# Swapping residues on an antibody against a DUF1488 protein

The surface this antibody covers was modelled as a helical face, rich in charged side chains, flanked by two loops. It belongs to a DUF1488 domain-containing protein, and the binder is an Fv, a pair of heavy-chain and light-chain variable domains.

Target sequence: MALLDPARQKLITVLDFPNPSRSYDASRHCVCFWGYDNSREITFMVDDAMLRNLQPGVGSDERSVLGVFDEFREKVLEIAKKQYVGGPQNRYSIS

Starting design: VH: QVQLVQSGAEVKKPGSSVKVSCKASGGTISSYRISWVRQAPGQGLEWMGGILPFAGITNYAQKFQGRVTITADESTSTAYMELSSLRSEDTAVYYCARKGGWGGLGLAIWGQGTMVTVSS VL: DIQMTQSPSTLSASVGDRVTITCRASRDIDKWLAWYQQKPGKAPKLLIYLADKLQSGVPSRFSGSGSGTEFTLTISSLQPDDFATYYCQQYFTLPFYTFGGGTKVEIK

This is the structural model for those sequences.
Amino acid sequence: MALLDPARQKLITVLDFPNPSRSYDASRHCVCFWGYDNSREITFMVDDAMLRNLQPGVGSDERSVLGVFDEFREKVLEIAKKQYVGGPQNRYSIS
Amino acid sequence: QVQLVQSGAEVKKPGSSVKVSCKASGGTISSYRISWVRQAPGQGLEWMGGILPFAGITNYAQKFQGRVTITADESTSTAYMELSSLRSEDTAVYYCARKGGWGGLGLAIWGQGTMVTVSS
Amino acid sequence: DIQMTQSPSTLSASVGDRVTITCRASRDIDKWLAWYQQKPGKAPKLLIYLADKLQSGVPSRFSGSGSGTEFTLTISSLQPDDFATYYCQQYFTLPFYTFGGGTKVEIK
Repeated sequence: MALLDPARQKLITVLDFPNPSRSYDASRHCVCFWGYDNSREITFMVDDAMLRNLQPGVGSDERSVLGVFDEFREKVLEIAKKQYVGGPQNRYSIS
Repeated sequence: QVQLVQSGAEVKKPGSSVKVSCKASGGTISSYRISWVRQAPGQGLEWMGGILPFAGITNYAQKFQGRVTITADESTSTAYMELSSLRSEDTAVYYCARKGGWGGLGLAIWGQGTMVTVSS
Repeated sequence: DIQMTQSPSTLSASVGDRVTITCRASRDIDKWLAWYQQKPGKAPKLLIYLADKLQSGVPSRFSGSGSGTEFTLTISSLQPDDFATYYCQQYFTLPFYTFGGGTKVEIK
């Protein structure tokens, strides 16, 4: 029972995204955004390629990439929530 | 707070074209996809296509590919949908719609609809 | 590509009834489903997003459930304002959307 209980296998974490803040990192070719596990800041980096797959034909310039992120933010946030495992890791890559 | 205001009803002949406008009031159209959805009398909702105004990227439902052109003018906060080679089956109410801002994925903001009647 | 099938197409109910509407996707769409209410002559109104998230301002008698291919909209106690047509809509395949055929809820 306990071993097969999903709630017991993974601690229920409240990863919160309290604001729409994000920034483009040109050197890493990704969009950075932040979630919060209580007061602990978790950095997420979604790469340009993943965003371009969501909207084929979009350019690689900062405005275009941030625009796709903003349009698909909730889908990216759901992916981030699924990847988050808690514990000491505070940086996650989404590709 | 953001409202989408569409152009008025139109009566068209078969074979002609119609261009419906969708203007954002109380905000801009630049950040979010503007979708076009139609509804024939007594029928369901049918997604036609959409545009990401900031990038000028359009996507069309296969059924309308080649007949629909969606454009946007960021300076006037207005999107346009043009449907060509009109047939009587194109008689419908045409809506523009978008999501409600950050944190929402559903189409929370809709225009009032534009009735387009195609008759001989 | 993805087809959304709603059932029933028409439903007769009385005020106070528990109403259940189903929506089936032709393939797994995870939780990427929304529900809309539409009254004659009006634009659709978003009720539920992500299968089970209540849109702001929507009464708590509305709820959504399901994932994968089977989804349900429930009205726990039907009110006079709830007689309308209801549509499901998938957005798993963004930027492409697909609506279900609709379910009309009528006075019995």

The structures are predictions, and every binding outcome was computed from them rather than measured. Residues are numbered sequentially along each chain, not by an antibody scheme. Each mutant was built on, and compared with, the best design so far, called the reference.

## 1. Heavy-chain L52->R/N59->D and light-chain L94->I

Introduce L52->R/N59->D/L94->I and what you got was a steep decline in predicted binding. The mutant had no reliable pose.

In CDR-H2, heavy-chain L52 had rested against target Q55 and E71, while N59 hydrogen-bonded to target Q55. Light-chain L94, in CDR-L3, had touched target F72. Two new charges beside Q55 may have been hard to accommodate, but the three swaps could not be judged separately.

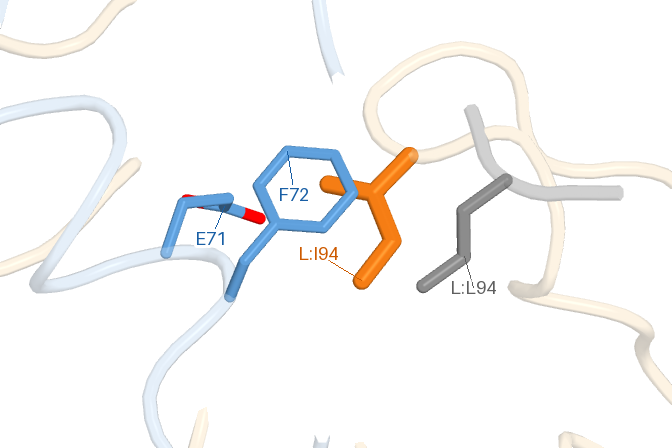
Light-chain L94->I near target E71 and F72, with the old side chain gray, the new one orange and target residues blue. The close-ups each come from a single predicted structure, whose polar contacts are dashed; only those that persist from model to model count as bonds in the text.

## 2. Heavy-chain R33->N

R33->N seemed to diminish predicted affinity sharply. In CDR-H1, the arginine had made a salt bridge and a backbone hydrogen bond with target E71, plus a hydrogen bond to target Q55. Asparagine is neutral and much shorter, so it probably could not span both partners. No convincing complex emerged.

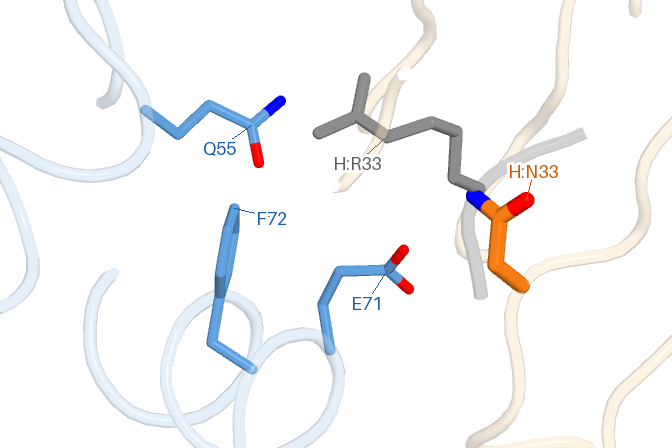
Heavy-chain R33->N with target Q55, E71 and F72.

## 3. Heavy-chain I57->E

Against the target, the I57->E mutant was predicted to perform far worse than the reference. This CDR-H2 isoleucine had lain against the target loop at Q55, G57 and V58. Glutamate brought a charge to a patch with no obvious positive partner, a likely reason the placement became uncertain.

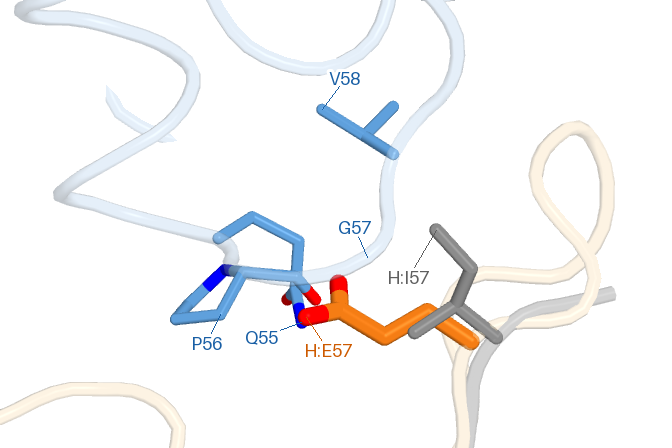
Heavy-chain I57->E, laid onto the reference pose, with target Q55, P56, G57 and V58.

## 4. Heavy-chain R33->Y

The R33->Y mutant was predicted to bind the target much worse, and it found no dependable pose. Tyrosine is large and can donate a hydrogen bond, but it cannot form a salt bridge with target E71. Taken with the asparagine result, this suggested that the site favored arginine's charge and flexible reach.

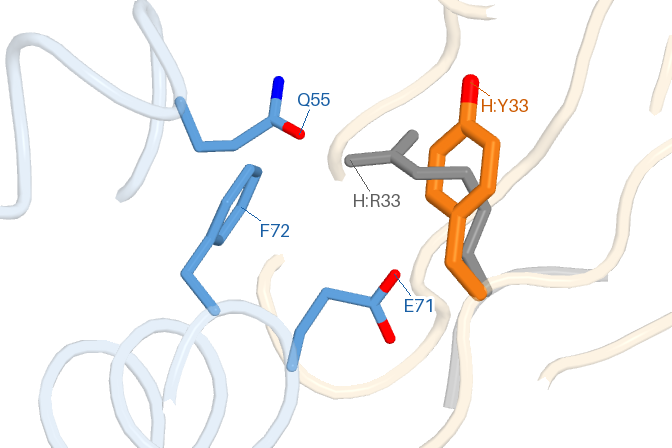
Heavy-chain R33->Y, laid onto the reference pose, with target Q55, E71 and F72.

## 5. Heavy-chain G103->N

Introduce G103->N and what you got was an improvement in modelled binding. This mutant became the reference.

The CDR-H3 position only grazed target E74, before and after. The change appeared next door, where heavy-chain W102 gained a backbone hydrogen bond to target R73. Glycine leaves a backbone unusually flexible, so replacing it may have steadied the loop in a useful shape.

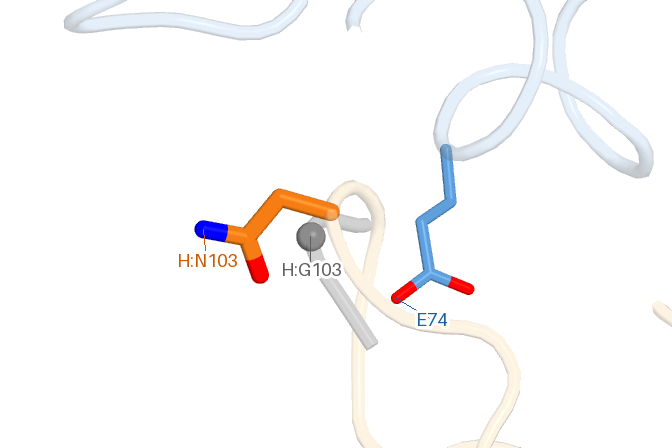
Heavy-chain G103->N beside target E74.

## 6. Light-chain W32->Q

W32->Q seemed to cut predicted affinity severely. The CDR-L1 tryptophan had covered target E74, K75 and E78. Although charged at their tips, these side chains have nonpolar stems on which a flat ring can rest. Glutamine offers far less surface, which may explain why the complex could no longer be placed with confidence.

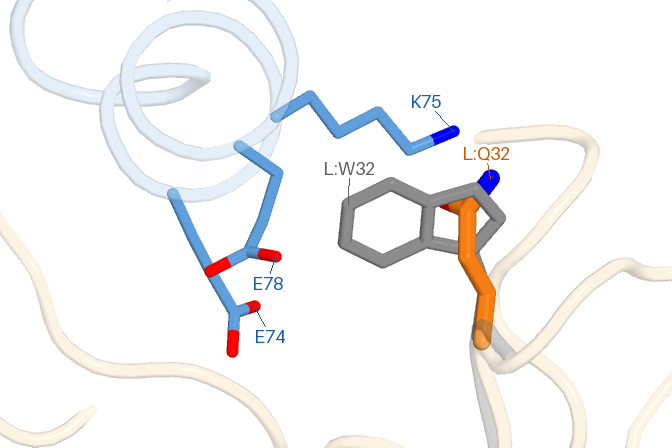
Light-chain W32->Q, laid onto the reference pose, with target E74, K75 and E78.

## 7. Light-chain D30->N

Against the target, the D30->N mutant performed worse than the reference in the predictions. The CDR-L1 aspartate had formed a salt bridge with target K82, which the asparagine merely brushed. Neighboring light-chain K31 also lost its salt bridge to target E78. Since the swap preserved size and shape, the missing charge was the likely cause.

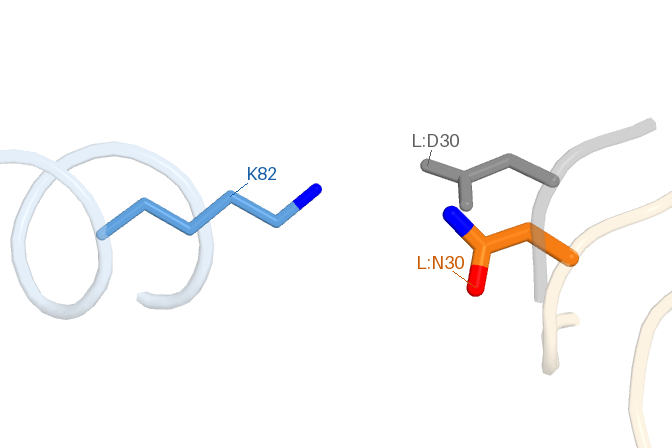
Light-chain D30->N beside target K82.

## 8. Heavy-chain K99->L

The K99->L mutant was expected to bind the target far less well. From CDR-H3, the lysine had hydrogen-bonded to the backbone of target D70 and E71. Leucine has no side-chain donor, so it presumably left those backbone oxygens without a partner. No trustworthy pose remained.

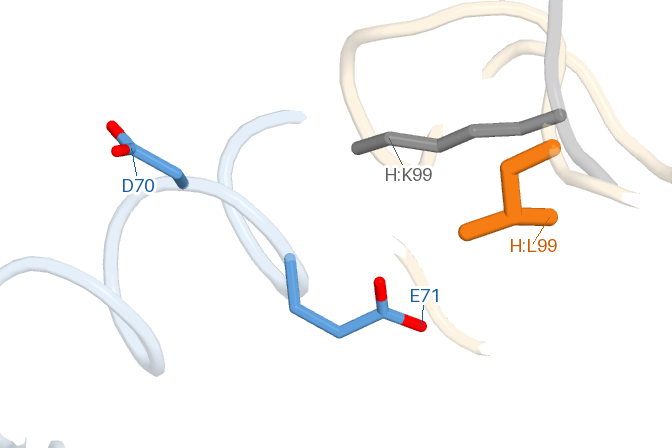
Heavy-chain K99->L, laid onto the reference pose, with target D70 and E71.

## 9. Heavy-chain Y32->F

Introduce Y32->F and what you got was no real shift in predicted binding. The reference kept its tyrosine.

That CDR-H1 residue had lightly touched target D70 and E71, whereas phenylalanine settled against D70. Heavy-chain F54 also gained contact with target V68, and heavy-chain K99 with target E71. The hydroxyl appeared dispensable, and the extra contacts brought no clear benefit.

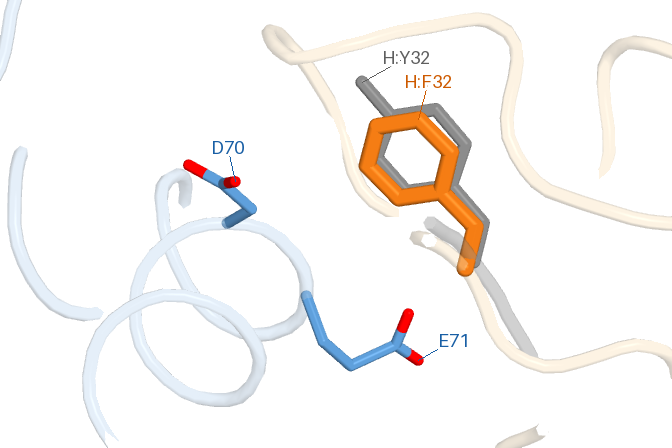
Heavy-chain Y32->F with target D70 and E71.

## 10. Light-chain P95->V

P95->V seemed to enhance predicted affinity, and it was carried forward.

The CDR-L3 proline had only skimmed target Q55. In a shifted pose, valine nestled against target E71 and F72. Heavy-chain R33 gained packing with target E71 but lost its hydrogen bonds to Q55 and E71. Heavy-chain L52 traded target Q55 for G67, and heavy-chain F54 reached target R63. A freer backbone and nonpolar contact with F72 may both have helped, though the broad rearrangement obscured the cause.

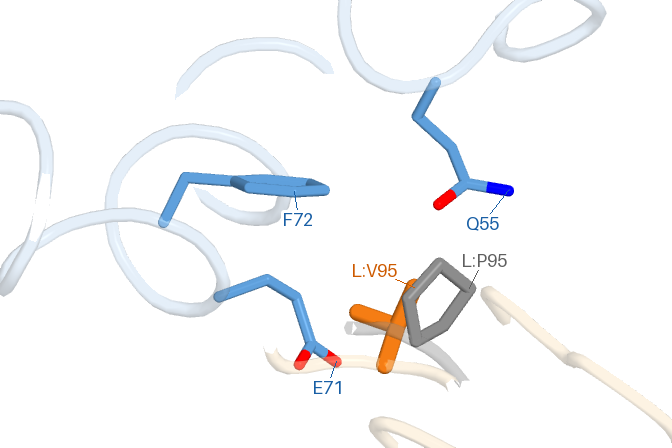
Light-chain P95->V with target Q55, E71 and F72, the old binder laid onto the new pose.

## 11. Heavy-chain A55->S/I57->V/A108->G

Against the target, the A55->S/I57->V/A108->G mutant fell far below the reference in computed binding.

In CDR-H2, heavy-chain A55 had grazed target R63, S64 and G67, while serine held no steady contact. The shorter valine kept isoleucine's contacts with target Q55 and V58 but lost G67 and V68. Heavy-chain position 108, in CDR-H3, stayed clear of the target, although glycine could have loosened that loop. No single swap could be blamed.

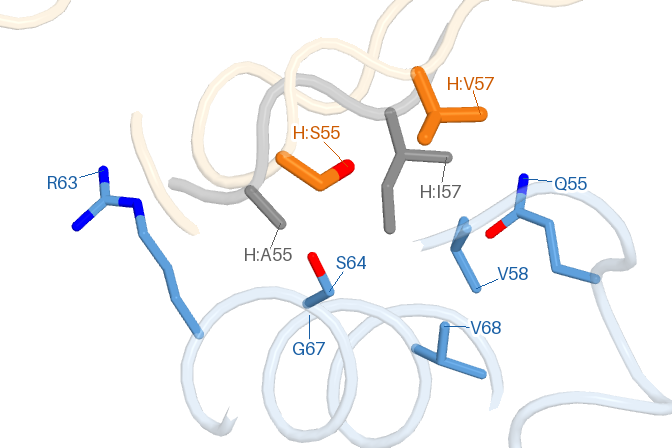
Heavy-chain I57->V and A55->S with target Q55, V58, R63, S64, G67 and V68.

## 12. Heavy-chain A55->S/I57->V and light-chain F96->L

The A55->S/I57->V/F96->L mutant was predicted to bind the target much more weakly.

The CDR-H2 pair shed the same contacts as before, and heavy-chain F54 lost touch with target L66. Neither phenylalanine nor leucine at light-chain position 96, in CDR-L3, made steady target contact. Removing the ring might have weakened the loop's internal support, but its effect was not isolated.

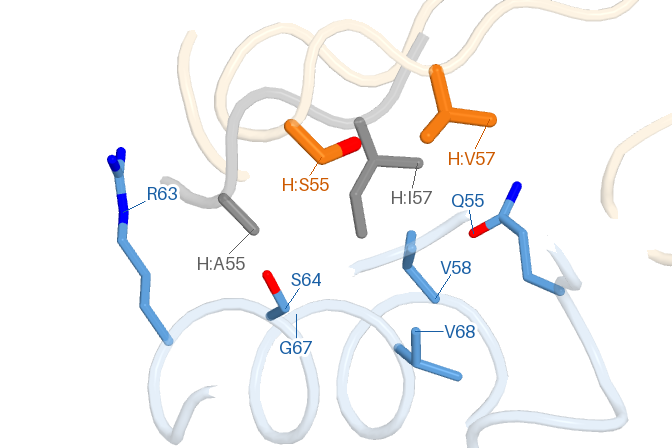
Heavy-chain I57->V and A55->S in this mutant, with target Q55, V58, R63, S64, G67 and V68.

## 13. Heavy-chain I57->Q/G104->K and light-chain W32->H

Introduce I57->Q/G104->K/W32->H and what you got was a large drop in predicted binding, with no credible pose.

Glutamine put a polar group where heavy-chain I57 had met target Q55, V58, G67 and V68. Histidine shrank the light-chain ring over target E74, K75 and E78. Lysine added bulk and charge at a CDR-H3 position that had no steady target contact. The first two swaps echoed earlier losses, but any of the three could have contributed.

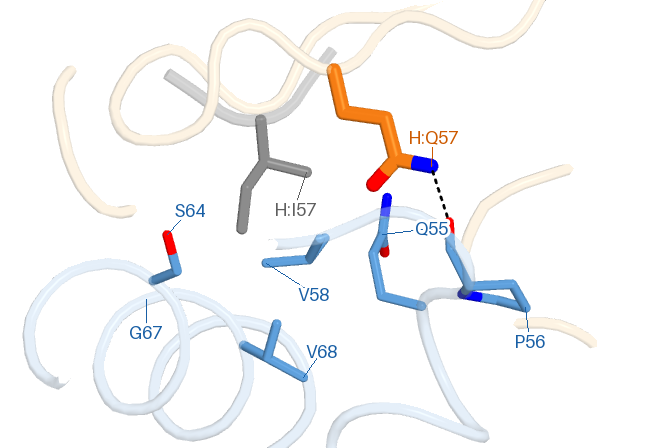
Heavy-chain I57->Q with target Q55, P56, V58, S64, G67 and V68.

## 14. Heavy-chain A55->S/I57->V and light-chain T93->D

A55->S/I57->V/T93->D seemed to raise predicted affinity, and all three swaps entered the reference.

The pose shifted. Heavy-chain S55 brushed target V58 and S64, and heavy-chain V57 lay against target Q55, G57 and V58. Heavy-chain R33 regained its hydrogen bond to target Q55, and heavy-chain Y32 settled onto target D70 and E71. Meanwhile, heavy-chain L52 left target G67 and E71, and heavy-chain F54 lost a backbone hydrogen bond to target R63.

In CDR-L3, light-chain T93 had grazed target F72 and K75, but aspartate made no steady contact, so direct contacts did not explain its role. The same CDR-H2 pair had appeared in two much poorer mutants. Either the aspartate compensated for it, perhaps through longer-range attraction to target K75, or the other swaps in those mutants had done the damage.

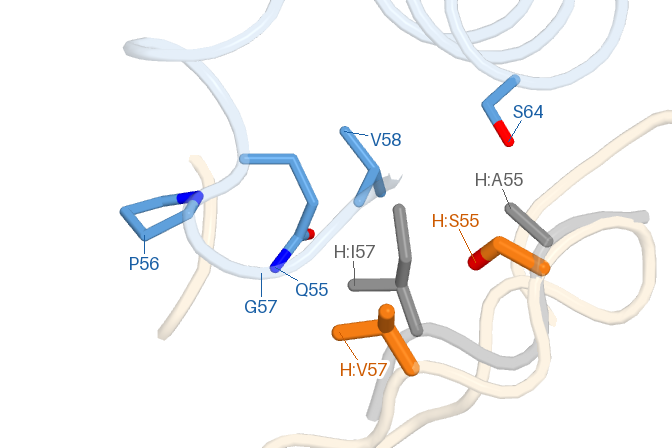
Heavy-chain I57->V and A55->S with target Q55, P56, G57, V58 and S64, the old binder laid onto the new pose.

## 15. Heavy-chain V57->N

Against the target, the V57->N mutant was predicted to fare far worse than the reference, and its pose was unresolved. Valine had fitted against target Q55, G57 and V58. Asparagine is similar in size and uncharged, which suggested that polarity alone was enough to upset this contact.

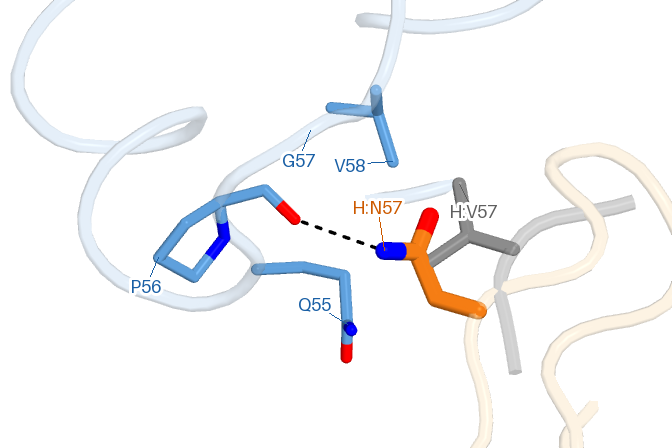
Heavy-chain V57->N with target Q55, P56, G57 and V58.

## What this target wants

The best design was mutant 14, carrying heavy-chain A55->S/I57->V/G103->N and light-chain T93->D/P95->V. It had a confidently modelled interface and was predicted to bind far better than the start.

Final design: VH: QVQLVQSGAEVKKPGSSVKVSCKASGGTISSYRISWVRQAPGQGLEWMGGILPFSGVTNYAQKFQGRVTITADESTSTAYMELSSLRSEDTAVYYCARKGGWNGLGLAIWGQGTMVTVSS VL: DIQMTQSPSTLSASVGDRVTITCRASRDIDKWLAWYQQKPGKAPKLLIYLADKLQSGVPSRFSGSGSGTEFTLTISSLQPDDFATYYCQQYFDLVFYTFGGGTKVEIK

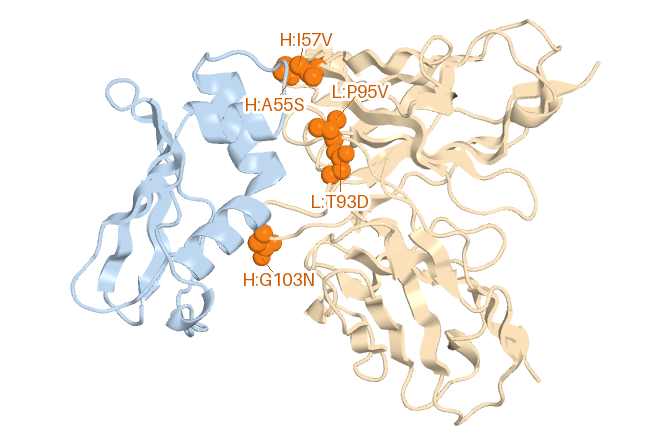
The final complex, with the target pale blue, the binder pale orange and side chains that differ from the start as orange spheres.

The predictions favored three charged anchors: heavy-chain R33 at target Q55 and E71, heavy-chain K99 at the backbone of target D70 and E71, and light-chain D30 at target K82. They also favored a branched nonpolar residue at heavy-chain position 57, against the target loop around V58, and tryptophan at light-chain position 32, across target E74, K75 and E78.

Other modelled contacts were never tested alone. Heavy-chain F54 covered target S64, G67 and V68, heavy-chain W102 covered target P18 to P20 and R73, and light-chain L94 met target L54 and F72. The predicted gains came from loop positions that had barely reached the target, notably asparagine at heavy-chain 103 and valine at light-chain 95.

On this computed evidence, the changes to avoid are neutralizing the charged anchors, making heavy-chain position 57 polar, and replacing light-chain W32 with something smaller and more polar.